A nanobody against a putative ADA regulatory protein

A mostly helical surface that mixes aliphatic side chains with lysines and exposed backbone poses a chemical problem: a binder must cover the nonpolar parts without stranding polar groups away from water. Here that surface belongs to a putative ADA regulatory protein from Lactobacillales, possibly a single domain of it. Every structure and outcome below is a prediction model's reading of the interface, and none is measured.

Target: MSNHVWVTEIDYVLNQHYAENITLDELAARVHGSKSHLRHVYKAQTGITPQQKLVTIRLSHAEHQLTNSSHSVAQIGRAVGIPNTAYFIKLFKKHYGVSPLQYRLAN

Starting nanobody: QVQLAESGGGLVQPGGSLRLSCSASGGLSRIALVGWYRQAPGKQRELVASIFLLDGDDTNYADSVKGRFTISRDNVEKRVYLEMNNLKPEDTAVYYCNALRGNVNYWGQGTQVTVSS

Folding the sequences together gives this model.
């Protein structure tokens, strides 16, 4: 399987299953490759690991829920696959510059 | 909408150095990843270096530039730099800044780097 096809297949899986507990073993199985090769190829092509990409996808969905629902910050973190609320708030603030609650109130 | 601006390109002799700069409108806030790509005439655009900004400033380099290029960020001016040392003619290309914000990639206009004796 070519490196371009691997990245496309990994991105598809990450986007379809972002809220689930996706492991490198599961990703490797879907593309019929080894974990180390998959991680290396993905990072060489995209600049980040599949797990780092997954975090960006989860935060994007969290941002959408903050502006389009009344779910609590904790509920949103769980719904997008980042169930540790303190960690979710840290990542969101790092990415968006403000806490999830501040983001909701400003938007 | 993120607007990216590259600077620092130019003509340099083999063995020389250049430092590229990428600035983002609104700074680096909401940007998960900044990458430098390059495209030489007749070739596909390739990733040269990247820095993941969400956790730990994780960097990545193409094998062809390891040990010669360094990607970094300036928290005060909210810029990302590509420091290119020991430049070779094969590094000649248009260099593009790319930023991932949410799930959307934004591209700068590119800056020409020419390494020629």
């Amino acid at each position: 399987m070519s490196n371009h096809v691997w990245v496309t297949e990994i991105d598809y899986v990450l986007n379809q299953h972002y809220a689930e507990n996706i492991t490198l073993d599961e990703l490797a199985a879907r593309v019929h490759g080894s974990k180390s090769h998959l991680r290396h190829v993905y990072k060489a092509q995209t600049g980040i690991t599949p797990q780092q990409k997954l975090v960006t996808i989860r935060l994007s969905h969290a941002e959408h829920q903050l502006t389009n629902s009344s779910h609590s910050v904790a509920q949103i973190g769980r719904a997008v696959g980042i169930p540790n609320t303190a960690y979710f708030i840290k990542l969101f603030k790092k990415h968006y510059g403000v806490s999830p609650l501040q983001y909701r109130l400003a938007n | 909408q993120v607007q990216l601006a590259e600077s620092g390109g130019g003509l340099v002799q083999p063995g020389g150095s250049l430092r590229l700069s990428c600035s983002a409108s609104g700074g680096l806030s909401r940007i998960a990843l900044v990458g430098w790509y390059r495209q030489a005439p007749g070739k596909q655009r390739e990733l040269v270096a990247s820095i993941f900004l969400l956790d730990g400033d994780d960097t990545n380099y193409a094998d062809s530039v390891k040990g010669r290029f360094t990607i970094s960020r300036d928290n005060v001016e909210k810029r990302v730099y590509l420091e290119m040392n020991n430049l070779k003619p094969e590094d000649t290309a248009v260099y593009y800044c790319n930023a991932l914000r949410g799930n959307v990639n934004y591209w700068g206009q590119g800056t020409q780097v020419t390494v020629s004796s």

Numbering is sequential along each chain, with no antibody scheme. Initially, binder Leu33, Phe52, Leu54 and Leu100 cover target Ile48, Gln52, Thr56, Leu59 and His95, while binder Arg30, Ser50, Asp58 and Asn60 supply polar contacts. Each round mutates the running best nanobody, beginning with this one.

Round 1 tries Ser50Asn + Phe52Pro + Gly102Ala. Ser50 hydrogen-bonds to the backbone of target Gly47, Phe52 lies against target Ile48, Gln52 and Thr56, and Gly102 grazes target Thr56 and His95. Predicted affinity falls sharply, and the nanobody cannot be placed reliably. Losing the aromatic ring is a plausible cause, though it is not isolated.

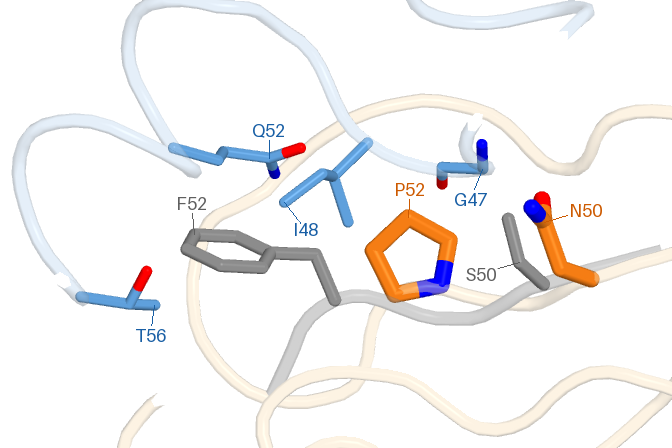
Phe52Pro and Ser50Asn near target Gly47, Ile48, Gln52 and Thr56, with old side chains gray, new ones orange and target residues blue. Here and below, any dashes link polar atoms that lie close in one sampled model; only those that persist from model to model count as bonds in the text.

Round 2 makes Ala32Leu + Leu100Tyr + Asn103His. Ala32 brushes target Thr56 and His95, Leu100 rests on that threonine, and Asn103 meets target Ile57. The variant is far less likely to bind, by the model. No dependable complex emerges, perhaps because the larger side chains crowd the target helix.

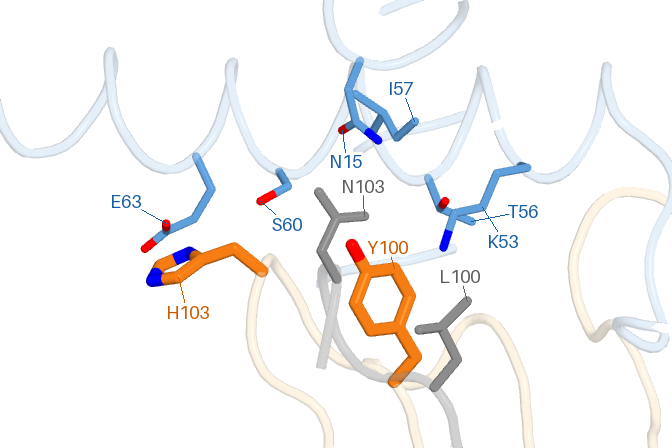
Asn103His and Leu100Tyr near target Lys53, Thr56 and Ile57.

In round 3, Leu33Asp + Leu54Asp replaces one leucine touching target Ile48 and another touching target Leu59 and His95. Computed binding goes down steeply, leaving the pose uncertain. Burying carboxylates against nonpolar side chains probably costs too much in lost hydration.

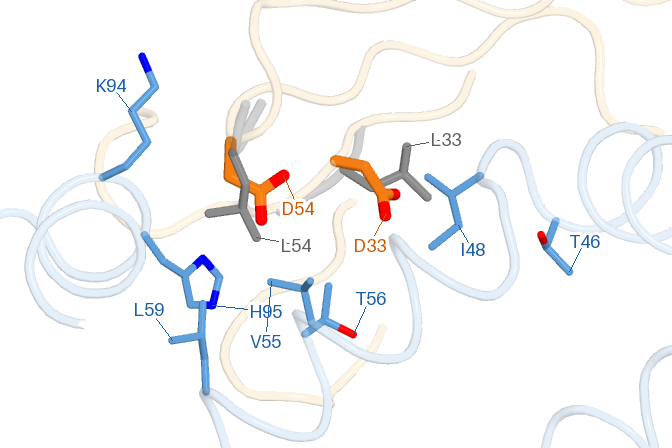
Leu33Asp and Leu54Asp laid onto the earlier pose, near target Ile48, Leu59 and His95.

Round 4, Leu33Ile + Asn103Arg, changes the residues beside target Ile48 and Ile57, respectively. The pair is predicted to be strongly deleterious. Without a trustworthy pose, contacts cannot show whether the altered branching or the long cation is responsible.

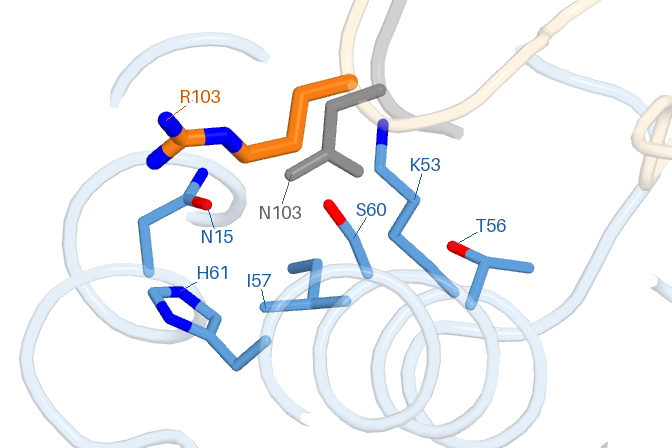
Asn103Arg near target Asn15, Lys53 and Ile57.

Round 5 applies Asp58Glu to the still unchanged starting design. Asp58 forms a salt bridge with target Lys43 and a hydrogen bond with target Gln52. Predicted affinity rises, and the mutation is kept. Glutamate preserves both interactions, and binder Ala32 now settles against target Thr56. The extra methylene may give the nanobody slack to seat itself better.

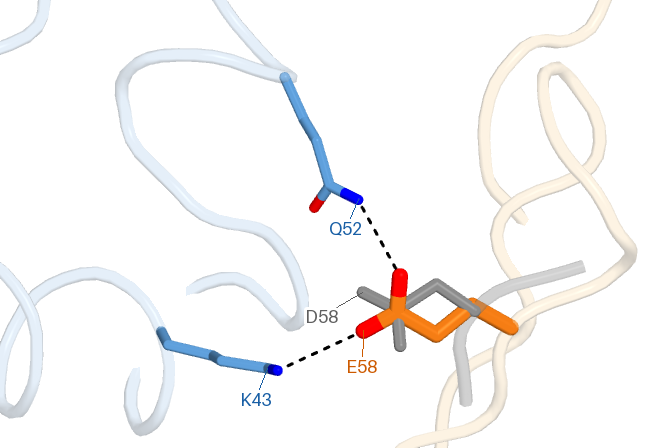
Asp58Glu with target Lys43 and Gln52.

Round 6 tests Ser50Leu, removing the hydroxyl that bonds to the backbone of target Gly47. The modelled interaction gets much weaker, with no convincing bound arrangement. Either the lost bond or leucine's bulk so near the target backbone could account for it.

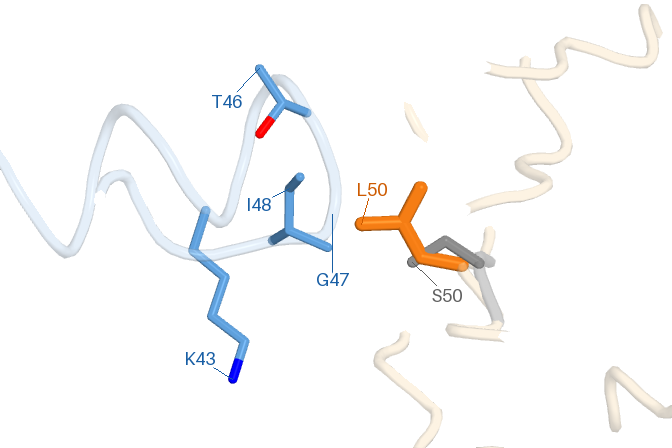
Ser50Leu laid onto the earlier pose, near target Thr46, Gly47 and Ile48.

Round 7, Asp55Gly, removes a side chain that forms a salt bridge with target Lys94. Computed binding goes up, making this the running best. Gly55 has no steady partner, and binder Arg30 loses its backbone hydrogen bond to target His95. The contacts do not explain the gain, although glycine might relieve strain in the CDR2 loop.

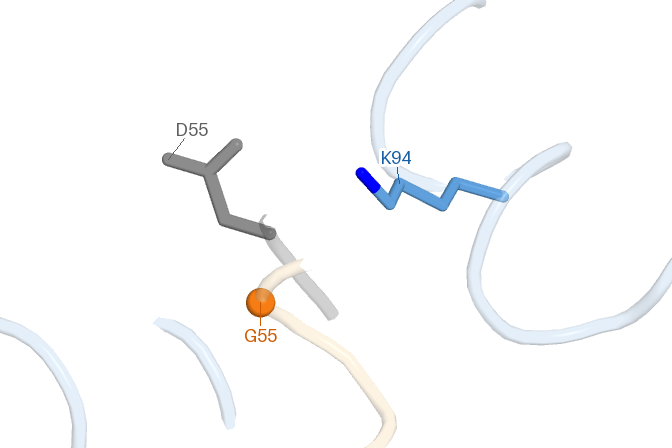
Asp55Gly beside target Lys94.

Round 8 combines Ser29Asn + Leu54Ile. Ser29 has no steady contact, while Leu54 leans on target Leu59 and His95. Predicted affinity falls a long way. Asn29 stays unengaged, Ile54 retains only the histidine, and binder Leu47 leaves target Gln45. Thinner packing may contribute, but neither mutation can be blamed alone.

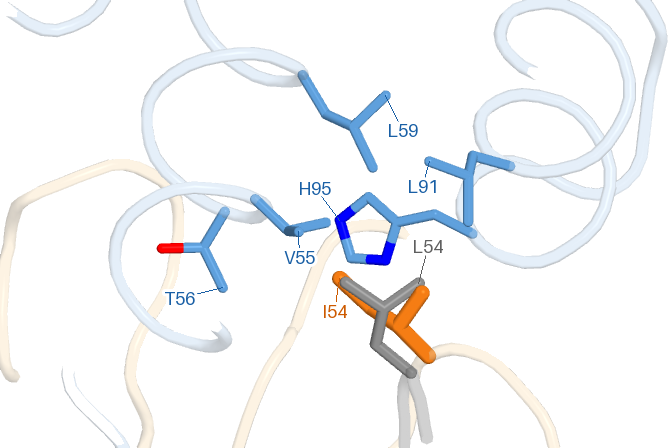
Leu54Ile among target Val55, Thr56, Leu59, Leu91 and His95.

Round 9 makes Leu54Ile + Gly55Asp + Gly56Leu. Leu54 still touches target Leu59 and His95, Gly55 is free, and Gly56 skims target Lys94. By the model, binding is much less likely. Yet Ile54 reaches target Val55, Thr56, Leu59, Leu91 and His95, and Asp55 hydrogen-bonds to target Tyr87. Leu56 finds no partner, binder Leu100 leaves target Thr56, and binder Arg73 approaches the like charge of target Lys94. Losing both flexible glycines may outweigh the added packing.

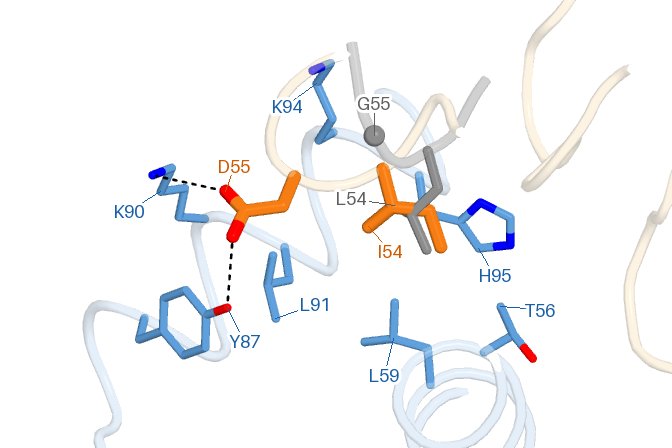
Leu54Ile and Gly55Asp near target Leu59, Tyr87, Leu91, Lys94 and His95.

Round 10 brings Ser50Ala + Leu54Pro, altering the serine bonded to target Gly47 and the leucine on target Leu59 and His95. The modelled interaction gets stronger, and both mutations are carried forward. Ala50 only grazes target Gly47, Pro54 sits against target Lys94 and His95, and binder Phe52 loses target Thr56. The serine's bond appears dispensable, suggesting that bulk is the trouble in round 6. Proline may help by stiffening the loop.

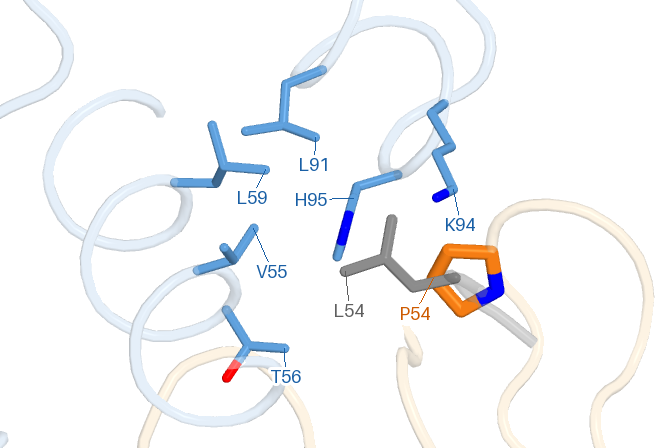
Leu54Pro near target Leu59, Lys94 and His95.

In round 11, Leu33Phe enlarges the residue resting on target Ile48. Computed binding goes down, even though the ring spreads over target Thr46, Gly47 and Ile48. A rigid aromatic group may fit this turn poorly despite touching more of it.

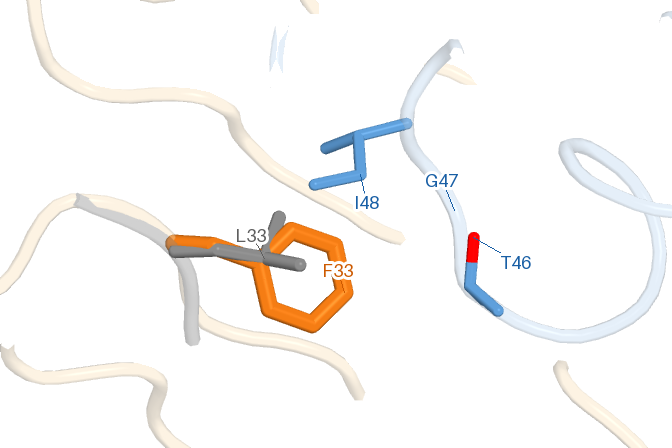
Leu33Phe beside target Thr46, Gly47 and Ile48.

Round 12 tries Leu33Glu + Phe52Tyr + Asn103Asp. Leu33 and Phe52 share target Ile48, Phe52 also meets target Gln52, and Asn103 bonds to target Asn15 while touching target Ile57. The set is predicted to be highly deleterious, and no reliable pose remains. As in round 3, a carboxylate beside target Ile48 is a reasonable suspect.

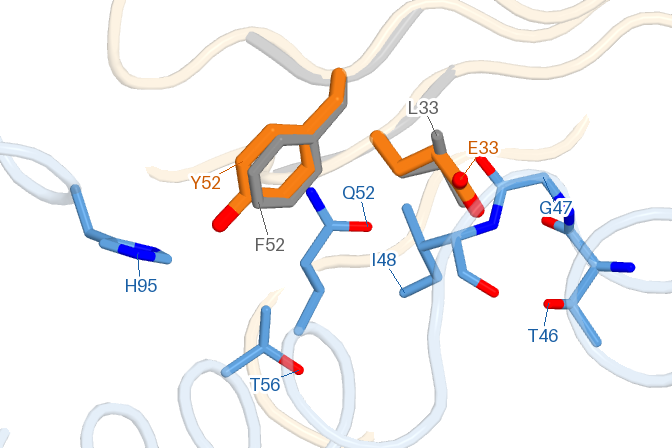
Leu33Glu and Phe52Tyr laid onto the earlier pose, near target Ile48 and Gln52.

Round 13 makes Leu33Ala + Pro54Ile + Gly102Thr. Leu33 contacts target Ile48, Pro54 contacts target Lys94 and His95, and the Gly102 backbone bonds to target Thr56. Predicted affinity rises, and all three enter the running best. Ile54 nestles among target Val55, Thr56, Leu59, Leu91 and His95. Thr102 makes a backbone hydrogen bond to target Lys53 and lies against target Ile57 and Ser60. Ala33 scarcely reaches target Ile48, but binder Tyr37 gains a bond to the backbone of target Thr46, and binder Arg30 regains its bond to target His95. Binder Glu58 loses its salt bridge. The nanobody seems to reseat with fuller packing, for which no single mutation can take credit.

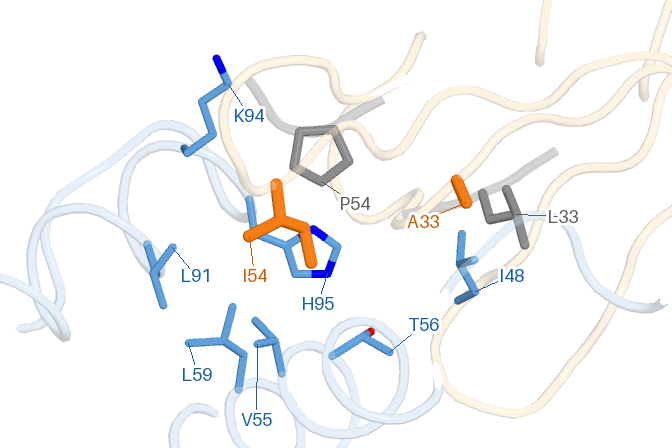
Pro54Ile and Leu33Ala with target Ile48, Val55, Leu59, Leu91 and His95.

Round 14 tests Arg30Leu + Ile54Val + Thr102Leu. Arg30 bonds to target His95 and touches target Tyr96, while Ile54 and Thr102 hold the contacts just described. The modelled interaction gets weaker. Leu30 and Leu102 touch only target Tyr96, and Val54 only target His95. Lost backbone bonds and valine's shorter reach probably both matter.

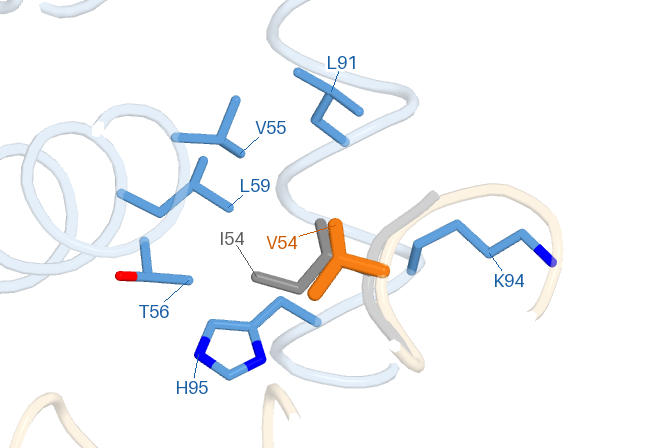
Ile54Val near target Val55, Leu59, Leu91 and His95.

Round 15 introduces Phe52Leu + Ile54Thr + Leu100Lys. Phe52 covers target Ile48, Gln52 and Val55, Ile54 occupies the patch around target Leu59, and Leu100 brushes target Ile48 and Lys53. Computed binding drops greatly, and the model settles on no clear placement. Reduced nonpolar surface and a new cation near target Lys53 are possible reasons.

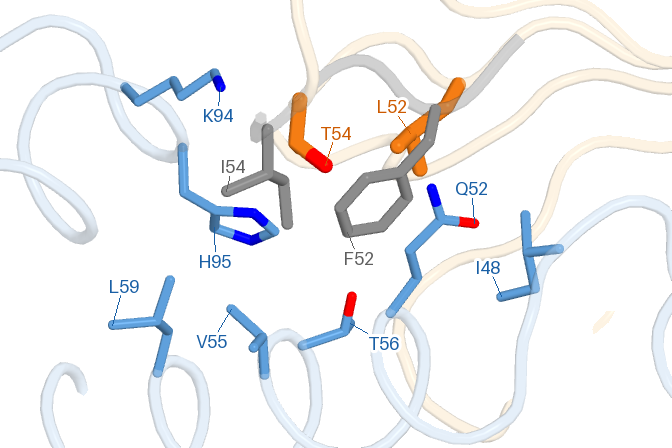
Ile54Thr and Phe52Leu near target Ile48, Gln52, Val55 and Leu59.

Round 16 pairs Ser29Asn + Ala32Thr. Ser29 lightly touches target His95 and Tyr96, and Ala32 sits against target Thr56. The model finds this variant far less likely to bind. Asn29 remains peripheral and Thr32 adds contact with target His95, but binder Tyr37 loses its bond to target Thr46 and binder Phe52 leaves target Val55. Threonine may wedge the surfaces apart, although Ser29Asn also accompanies the decline in round 8.

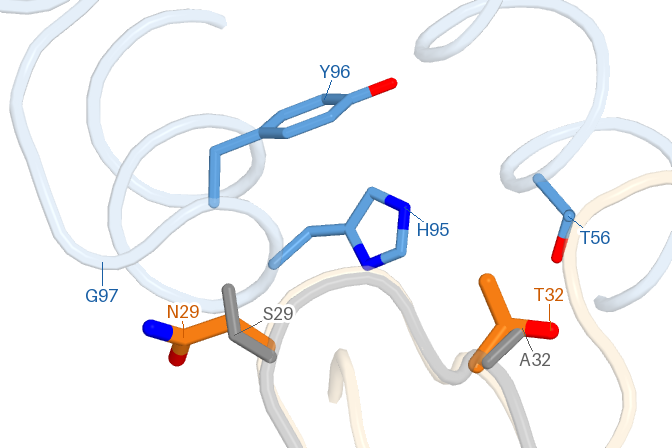
Ala32Thr and Ser29Asn near target Thr56, His95, Tyr96 and Gly97.

The overall best is the round 13 design, which differs from the start by Leu33Ala + Ser50Ala + Leu54Ile + Asp55Gly + Asp58Glu + Gly102Thr. Its predicted affinity is far higher, and its interface is modelled with confidence.

Final nanobody: QVQLAESGGGLVQPGGSLRLSCSASGGLSRIAAVGWYRQAPGKQRELVAAIFLIGGDETNYADSVKGRFTISRDNVEKRVYLEMNNLKPEDTAVYYCNALRTNVNYWGQGTQVTVSS

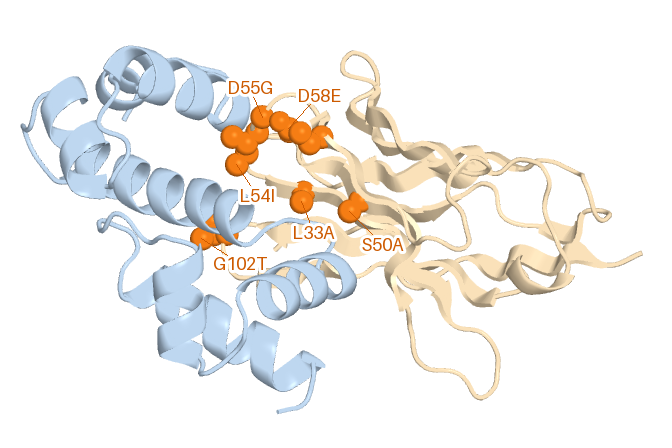
The final complex, with the target pale blue, the binder pale orange and side chains that differ from the start as orange spheres.

The predictions favor a nonpolar center in CDR2, with binder Phe52 over target Ile48, Gln52 and Val55, and binder Ile54 among target Val55, Thr56, Leu59, Leu91 and His95. That isoleucine depends on context, since it also appears in variants with much weaker computed binding. Around this center they favor small binder residues: alanine at 32, 33 and 50, and glycine at 55 and 56. Glutamate is preferred to aspartate at 58, though its salt bridge does not persist.

Hydrogen bonds complete the modelled interface. Binder Arg30, Tyr37 and Asn60 engage the target backbone, while binder Thr102 and Asn103 reach target Lys53, the latter also bonding to target Asn15. The predictions disfavor added bulk at binder positions 33 and 50. With less certainty, because the mutations come in groups, they also disfavor carboxylates at 33 or 54 and replacement of Phe52 or Asn103.